Biochemist: Which surface of the target does this nanobody cover?

Structural biologist: It covers a short strand, the loops around it and the edge of a helix on a DUF3846 domain-containing protein from Eubacteriales. All the structures and binding outcomes here are computed predictions, not measurements.

Biochemist: The target sequence is MSNENKIRILYVQPGKYPEERFVSNELHPLQQLVGGYMQAVYPWSKDKVALVCNDSGKVDGLPLNRYIEDYDVIAGNFFICGFSVEEFCSLTDKQFRYYEKLFRDPELFLPTPIGIMPMKCTPDQYKRLMQERNTANRGER

The starting nanobody is EVQLVESGGGVVQPGGSLRLSCVASRISSNFLNVAWYRQTPGNQRDWLATILSGDIIMYADSVKGRFTVSRDNAKNTVYLQMNSLRPEDTALYYCRDWIGRYWGQGTLVTVSS

Predicted complex (target, then binder):
Amino acid sequence: MSNENKIRILYVQPGKYPEERFVSNELHPLQQLVGGYMQAVYPWSKDKVALVCNDSGKVDGLPLNRYIEDYDVIAGNFFICGFSVEEFCSLTDKQFRYYEKLFRDPELFLPTPIGIMPMKCTPDQYKRLMQERNTANRGER
Amino acid sequence: EVQLVESGGGVVQPGGSLRLSCVASRISSNFLNVAWYRQTPGNQRDWLATILSGDIIMYADSVKGRFTVSRDNAKNTVYLQMNSLRPEDTALYYCRDWIGRYWGQGTLVTVSS
Repeated sequence: MSNENKIRILYVQPGKYPEERFVSNELHPLQQLVGGYMQAVYPWSKDKVALVCNDSGKVDGLPLNRYIEDYDVIAGNFFICGFSVEEFCSLTDKQFRYYEKLFRDPELFLPTPIGIMPMKCTPDQYKRLMQERNTANRGER
Repeated sequence: EVQLVESGGGVVQPGGSLRLSCVASRISSNFLNVAWYRQTPGNQRDWLATILSGDIIMYADSVKGRFTVSRDNAKNTVYLQMNSLRPEDTALYYCRDWIGRYWGQGTLVTVSS
């Protein structure tokens, strides 16, 4: 039984500020955070942290969340955790503070002639602008 | 659900080489994160090596310098190249999906004259 096997993670949702979570380090609880099967990516080579997201989030049309410099945009909820040689582990205090700051502001993704561009915003701005975009896409209802 | 299948085991003389394969059956496994283990009867599985999707590779001290892990994403395959094999490397070798924690059925490596 793994009720005491919790890890400290940074949880990042589209349109929201990141939040601290303590979750069971088990397959199903971790999958629930991202809404399906997981994929892990490792964009920061100098740090032992993983970014864990939905493995089909873009194909499934999940909302774009944050742009990761020199990697890609992430769709859907994701979390940041540490890793060892065999498993995920807790973020240290230093890691948590760094990534909390890095992912502080929500991002809205706008199409431009040169591609999709992230725009940082507050949660209130994100909500308002997403509502305006959705209304325009449905043809003025 | 991910299924992993190991292959490439066999009988080899000491000092010889073998390459094991671990093939994933799902298309979504383009971001394979695989750990290799081995097991002898009556003992726990020993971790040998890990390869993560970001080209992060880690080895147990007991095999560093002799074993090399690599991947071919086009084939959804991870390889374990084993060189300078010794009789104590005789074991059942497993790959494990690092994220999903799914085990294969194993492939037997026997190092003997």

Numbering runs sequentially along each chain, with no antibody scheme. How do the two meet?

Structural biologist: The binder's CDR2 lies over target Tyr42, Phe83 and Val85, while its framework residues Tyr37 and Trp47 meet target Glu86. CDR1 lies along the strand, and CDR3 reaches target Asn25, Glu26, Met38 and the loop from Phe83 to Phe88. Each mutant is built on and compared with the best design so far, the template.

Biochemist: What happens with binder Asn33 to Arg in CDR1 and Leu52 to Phe in CDR2?

Structural biologist: This mutant is far inferior by the score. In the template, Asn33 hydrogen-bonds to target Tyr42, and Leu52 rests against target Tyr42 and Phe83. Two larger side chains may crowd that patch, but the mutant has no reliable docked structure, and I can't separate their effects.

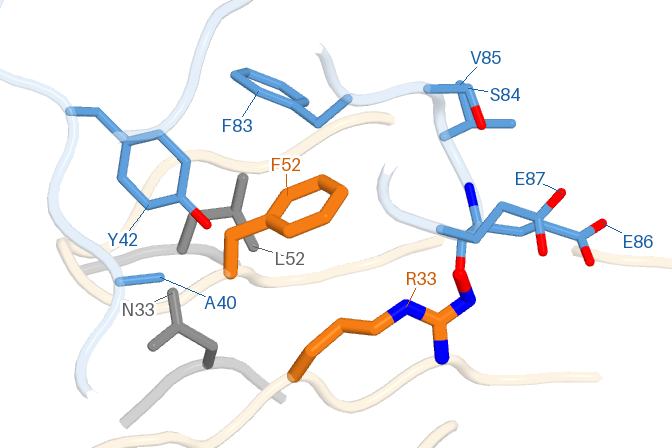
Binder Asn33 to Arg and Leu52 to Phe near target Tyr42 and Phe83, with old side chains gray, new ones orange and target residues blue. These views use one predicted model apiece and draw its polar contacts as dashes; some don't hold up in repeat predictions, and the text doesn't count them.

Biochemist: And Ser53 to Arg with Gly54 to Asp, both in CDR2?

Structural biologist: Predicted binding is about the same, so the template stays. Ser53's hydrogen bond to the target's Ala40 backbone goes, while Arg53 bonds to target Gln39 and lies against Val41 and Tyr42. Asp54 bonds to the backbone of target Tyr42, a residue the glycine only grazes. Binder Arg101 trades its salt bridge with target Glu26 for another bond to Asn25. The gains and losses may cancel.

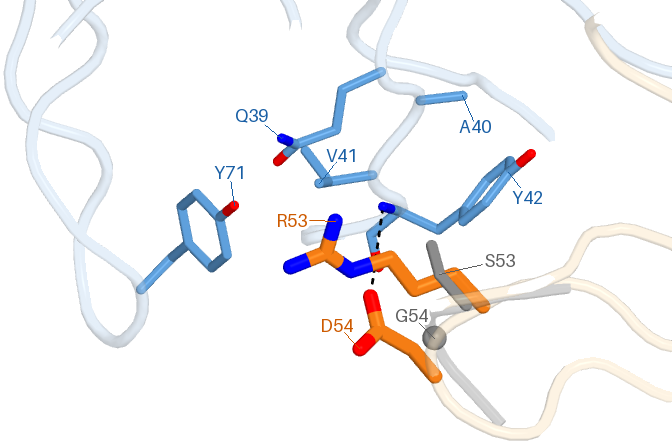
Binder Ser53 to Arg and Gly54 to Asp beside target Gln39, Ala40, Val41 and Tyr42.

Biochemist: What about Ile99 to Arg in CDR3?

Structural biologist: It is predicted to weaken binding greatly. Ile99 sits against target Met38 and Phe88, both hydrophobic. The mutant can't be placed with confidence, but a long, charged side chain probably suits that greasy spot poorly.

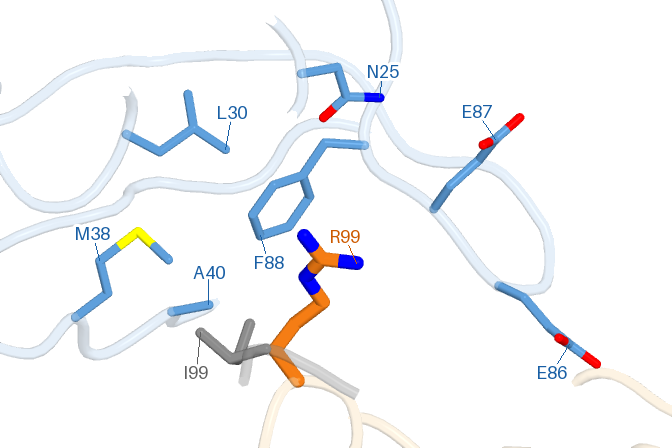
Binder Ile99 to Arg near target Met38, Ala40 and Phe88.

Biochemist: How does Phe31 to Pro in CDR1 fare?

Structural biologist: It is predicted to stabilize the complex and becomes the template. Phe31 leans on target Gln39, whereas proline makes no lasting contact. Instead, binder Asn30 settles against Gln39, and binder Arg101 gains a hydrogen bond to target Asn25. Proline restricts the backbone, so the benefit may come from shaping the loop.

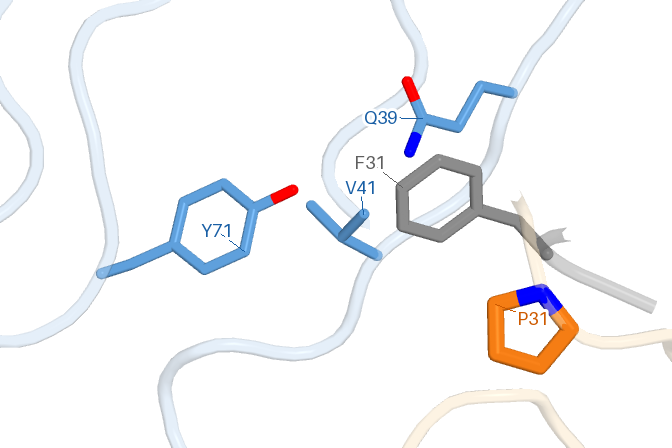
Binder Phe31 to Pro near target Gln39, Val41 and Tyr71.

Biochemist: Then Ser53 to Thr, with Arg101 to Gly in CDR3?

Structural biologist: By the score, that pair is much inferior. Thr53 keeps the bond to the target's Ala40 backbone and adds contact with Tyr42. Gly101, however, loses arginine's hydrogen bonds to target Asn25 and may loosen CDR3. That seems the likelier cause, though the substitutions come together.

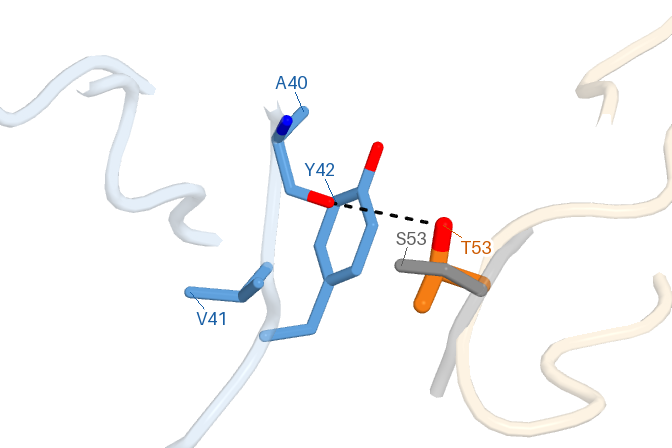
Binder Ser53 to Thr beside target Ala40, Val41 and Tyr42.

Biochemist: What comes of Leu52 to Glu with Ile99 to Ser?

Structural biologist: They are predicted to destabilize the complex severely. In this template, Leu52 covers target Tyr42 and Phe83, and Ile99 touches target Met38. No trustworthy arrangement emerges for the mutant, so I can only infer that polar side chains are poor replacements at these hydrophobic contacts.

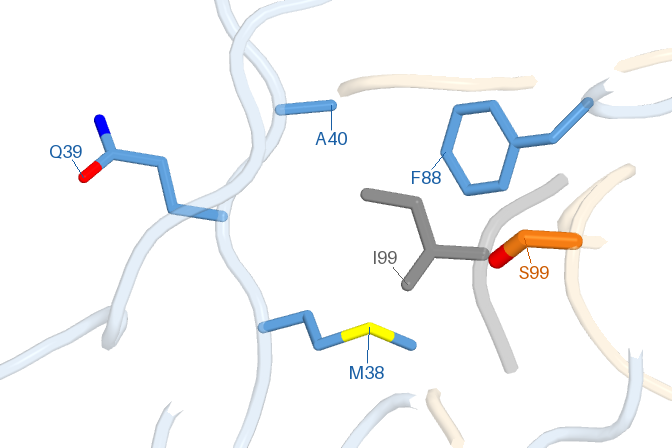
Binder Ile99 to Ser, laid onto the template's pose, near target Met38 and Phe88.

Biochemist: And Leu52 to Phe with Gly54 to Val?

Structural biologist: A large weakening of binding is predicted. Leu52 fits against target Tyr42 and Phe83, with Gly54 just brushing Tyr42. Extra bulk could crowd those rings, or valine could strain the CDR2 turn, but the mutant's placement is too uncertain to say.

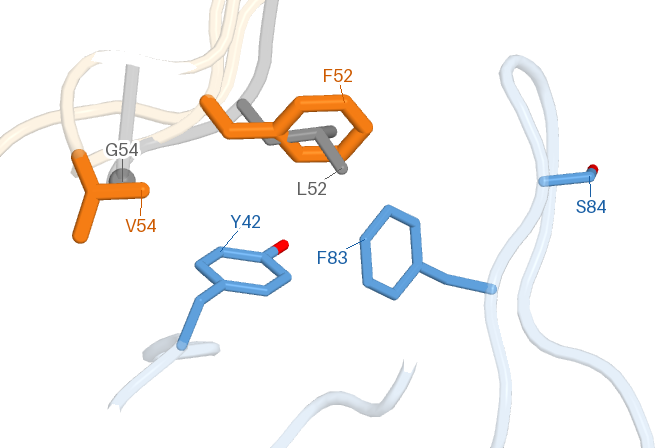
Binder Leu52 to Phe and Gly54 to Val near target Tyr42, Phe83 and Ser84.

Biochemist: What about Ser53 to Thr, with Trp98 to Phe in CDR3?

Structural biologist: It is roughly level by the score, and neither substitution is kept. Trp98 lies along target Val85 through Phe88; the smaller phenylalanine keeps most of that, exchanging Val85 for Phe83. Thr53 touches target Tyr42 but here lacks the bond to Ala40. Threonine seems tolerable, which adds to the suspicion that removing binder Arg101 is what costs the earlier mutant.

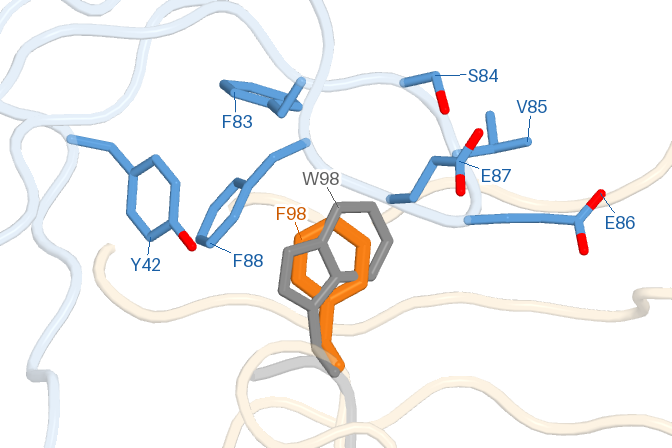
Binder Trp98 to Phe beside the target loop from Phe83 to Phe88.

Biochemist: What does Asn30 to Ser in CDR1 do alone?

Structural biologist: It leaves predicted binding essentially unchanged and is not carried forward. Asn30 touches and hydrogen-bonds to target Gln39, while serine bonds to target Gln39 and Asp55. One small polar side chain apparently stands in for another.

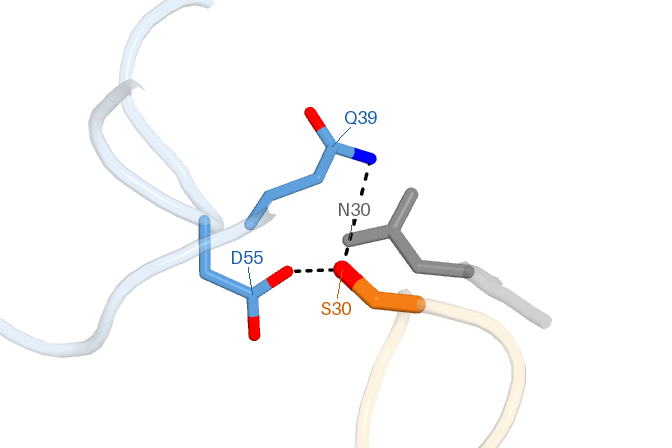
Binder Asn30 to Ser with target Gln39 and Asp55.

Biochemist: And Arg96 to Tyr with Trp98 to Tyr, both in CDR3?

Structural biologist: That mutant is predicted to destabilize the complex greatly. Arg96 hydrogen-bonds to the backbone of target Glu86, and Trp98 rests on the same loop. Losing a positive charge near this acidic loop could matter, as could the added hydroxyls, but there is no dependable structure to decide.

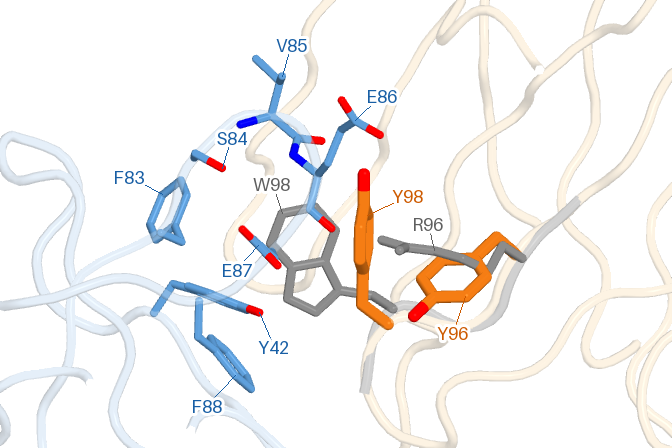
Binder Arg96 to Tyr and Trp98 to Tyr, laid onto the template's pose, near target Phe83 through Phe88.

Biochemist: How about Asn30 to Ser with Asn33 to Ile?

Structural biologist: It comes out far inferior by the score. Ser30 lacks Asn30's bond to target Gln39 and only skims Met38 and Asp55. Asn33 lightly touches target Tyr42 in this template, but Ile33 finds no steady partner, and binder Arg101 loses a bond to target Asn25. Since Ser30 alone is neutral, the branched, nonpolar isoleucine is the probable cause.

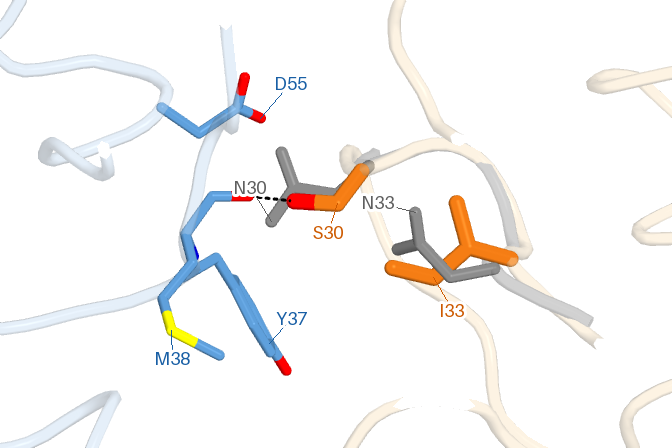
Binder Asn30 to Ser and Asn33 to Ile, with the template laid onto the new pose, near target Tyr37, Met38 and Asp55.

Biochemist: What follows from Arg26 to Ile in CDR1 with Leu52 to Phe?

Structural biologist: The pair is predicted to weaken binding. Ile26 gives up arginine's salt bridge with target Asp55. Phe52 still meets target Tyr42 and Phe83, but binder Ile56 and Met58 lose contact with Phe83, and binder Trp47 loses its bond to the target's Val85 backbone. The larger ring may displace its neighbors, though either substitution could be responsible.

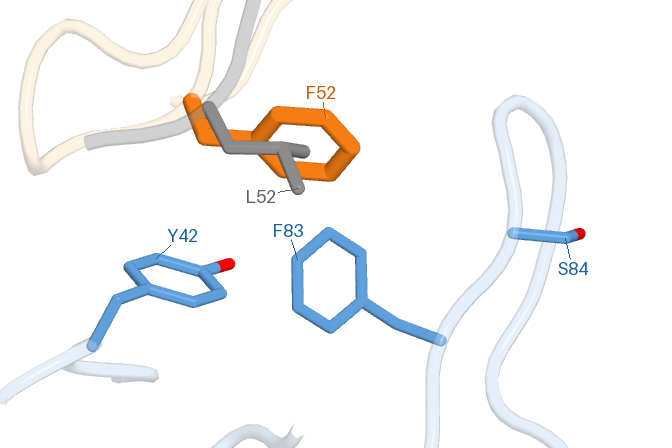
Binder Leu52 to Phe beside target Tyr42, Phe83 and Ser84.

Biochemist: And Ile56 to Leu in CDR2 with Ile99 to Leu?

Structural biologist: Together they are predicted to weaken binding sharply. Ile56 contacts target Tyr42 and Phe83, and Ile99 contacts target Met38. Leucine is similarly hydrophobic but branches differently, so shape may matter at one or both sites. With no convincing docked model, the contacts can't explain more.

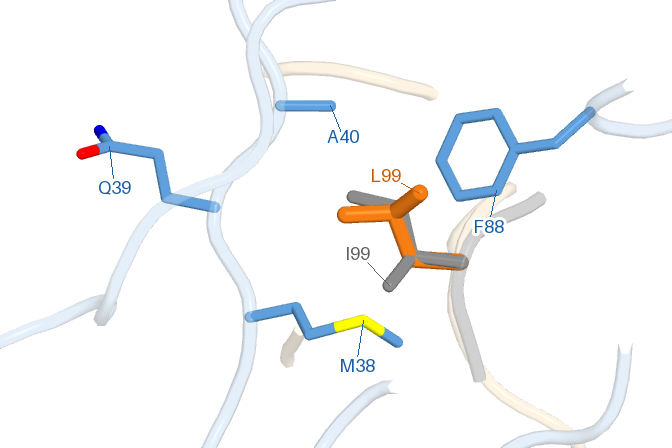
Binder Ile99 to Leu near target Met38, Ala40 and Phe88.

Biochemist: What about Trp98 to Phe with Gly100 to Ser in CDR3?

Structural biologist: This mutant is superior by the score, and both substitutions join Pro31 in the template. Phe98 again exchanges target Val85 for Phe83, and Ser100 rests on target Leu27, which glycine hardly reaches. Binder Arg101 gains a salt bridge with target Glu87, although binder Arg96 loses its bond to Glu86. Phe98 brings no gain when paired with Thr53, which hints at a role for Ser100 without isolating it.

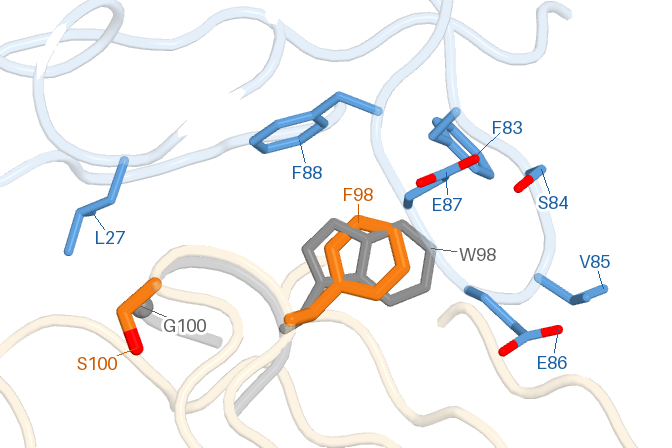
Binder Trp98 to Phe and Gly100 to Ser with target Leu27 and Phe83 through Phe88.

Biochemist: And Asn30 to Ser with Asn33 to Gln?

Structural biologist: They are predicted to strengthen binding, and both enter the template. Gln33 keeps asparagine's hydrogen bond to target Tyr42, lies against that ring and also bonds to the target's Ala40 backbone. Ser30 largely lets go of target Gln39 and Asp55, while binder Ser28 picks up a bond to Asp55. Because Ser30 alone is neutral on an earlier template, glutamine's longer polar reach is the likelier source of the gain.

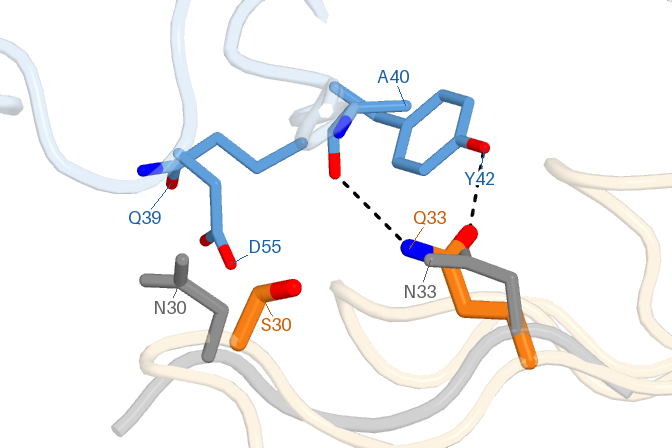
Binder Asn30 to Ser and Asn33 to Gln with target Gln39, Ala40, Tyr42 and Asp55.

Biochemist: How does Ala35 to Gly in CDR1 fare?

Structural biologist: It is about even by the score, so the template stands. Ala35 only grazes target Val85, and glycine makes no persistent contact. Binder Tyr102 also slips off target Leu27, apparently at little cost.

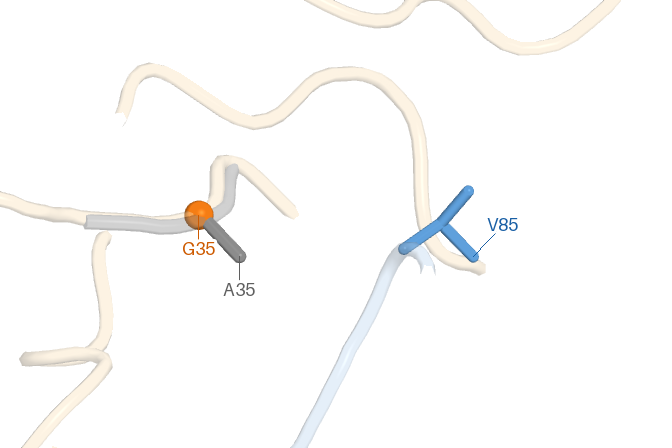
Binder Ala35 to Gly near target Val85.

Biochemist: Which design is best overall?

Structural biologist: The one carrying Asn30 to Ser, Phe31 to Pro, Asn33 to Gln, Trp98 to Phe and Gly100 to Ser. It is far superior to the start by the score, and its interface is confidently modeled. Its sequence is EVQLVESGGGVVQPGGSLRLSCVASRISSSPLQVAWYRQTPGNQRDWLATILSGDIIMYADSVKGRFTVSRDNAKNTVYLQMNSLRPEDTALYYCRDFISRYWGQGTLVTVSS

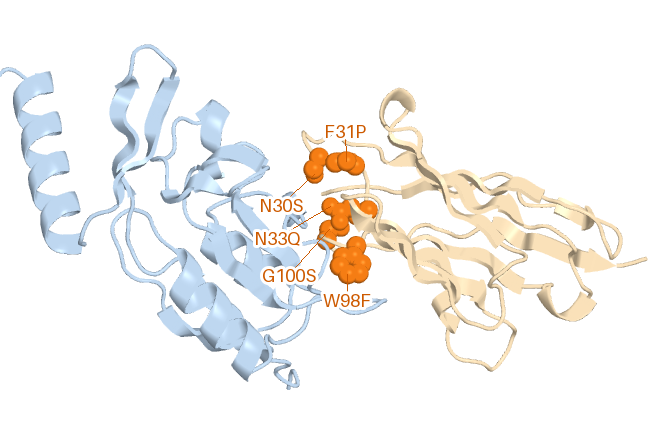
The final complex, with the target pale blue, the binder pale orange and side chains that differ from the start as orange spheres.

Biochemist: So what does this target want from a binder?

Structural biologist: The predictions favor a closely fitted hydrophobic center: binder Leu52, Ile56 and Met58 over the target's Tyr42 and Phe83 patch, Phe or Trp at binder position 98 along the target loop ending at Phe88, and binder Ile99 against target Met38 and Phe88. Binder Tyr37, Trp47 and Thr50 hold target Val85 and Glu86, though no mutant tests them.

Around that center, they favor proline at binder position 31, glutamine at 33 reaching target Ala40 and Tyr42, serine at 100 against target Leu27, and arginine at 101 engaging target Asn25, Glu26 and Glu87. Binder positions 30, 35 and 53 appear more forgiving.

They argue against arginine at binder position 99 and, less directly because the substitutions come in pairs, against other replacements for Ile99, Phe or Glu at 52, Arg or Ile at 33, tyrosines at 96 and 98 together, and removing Arg101.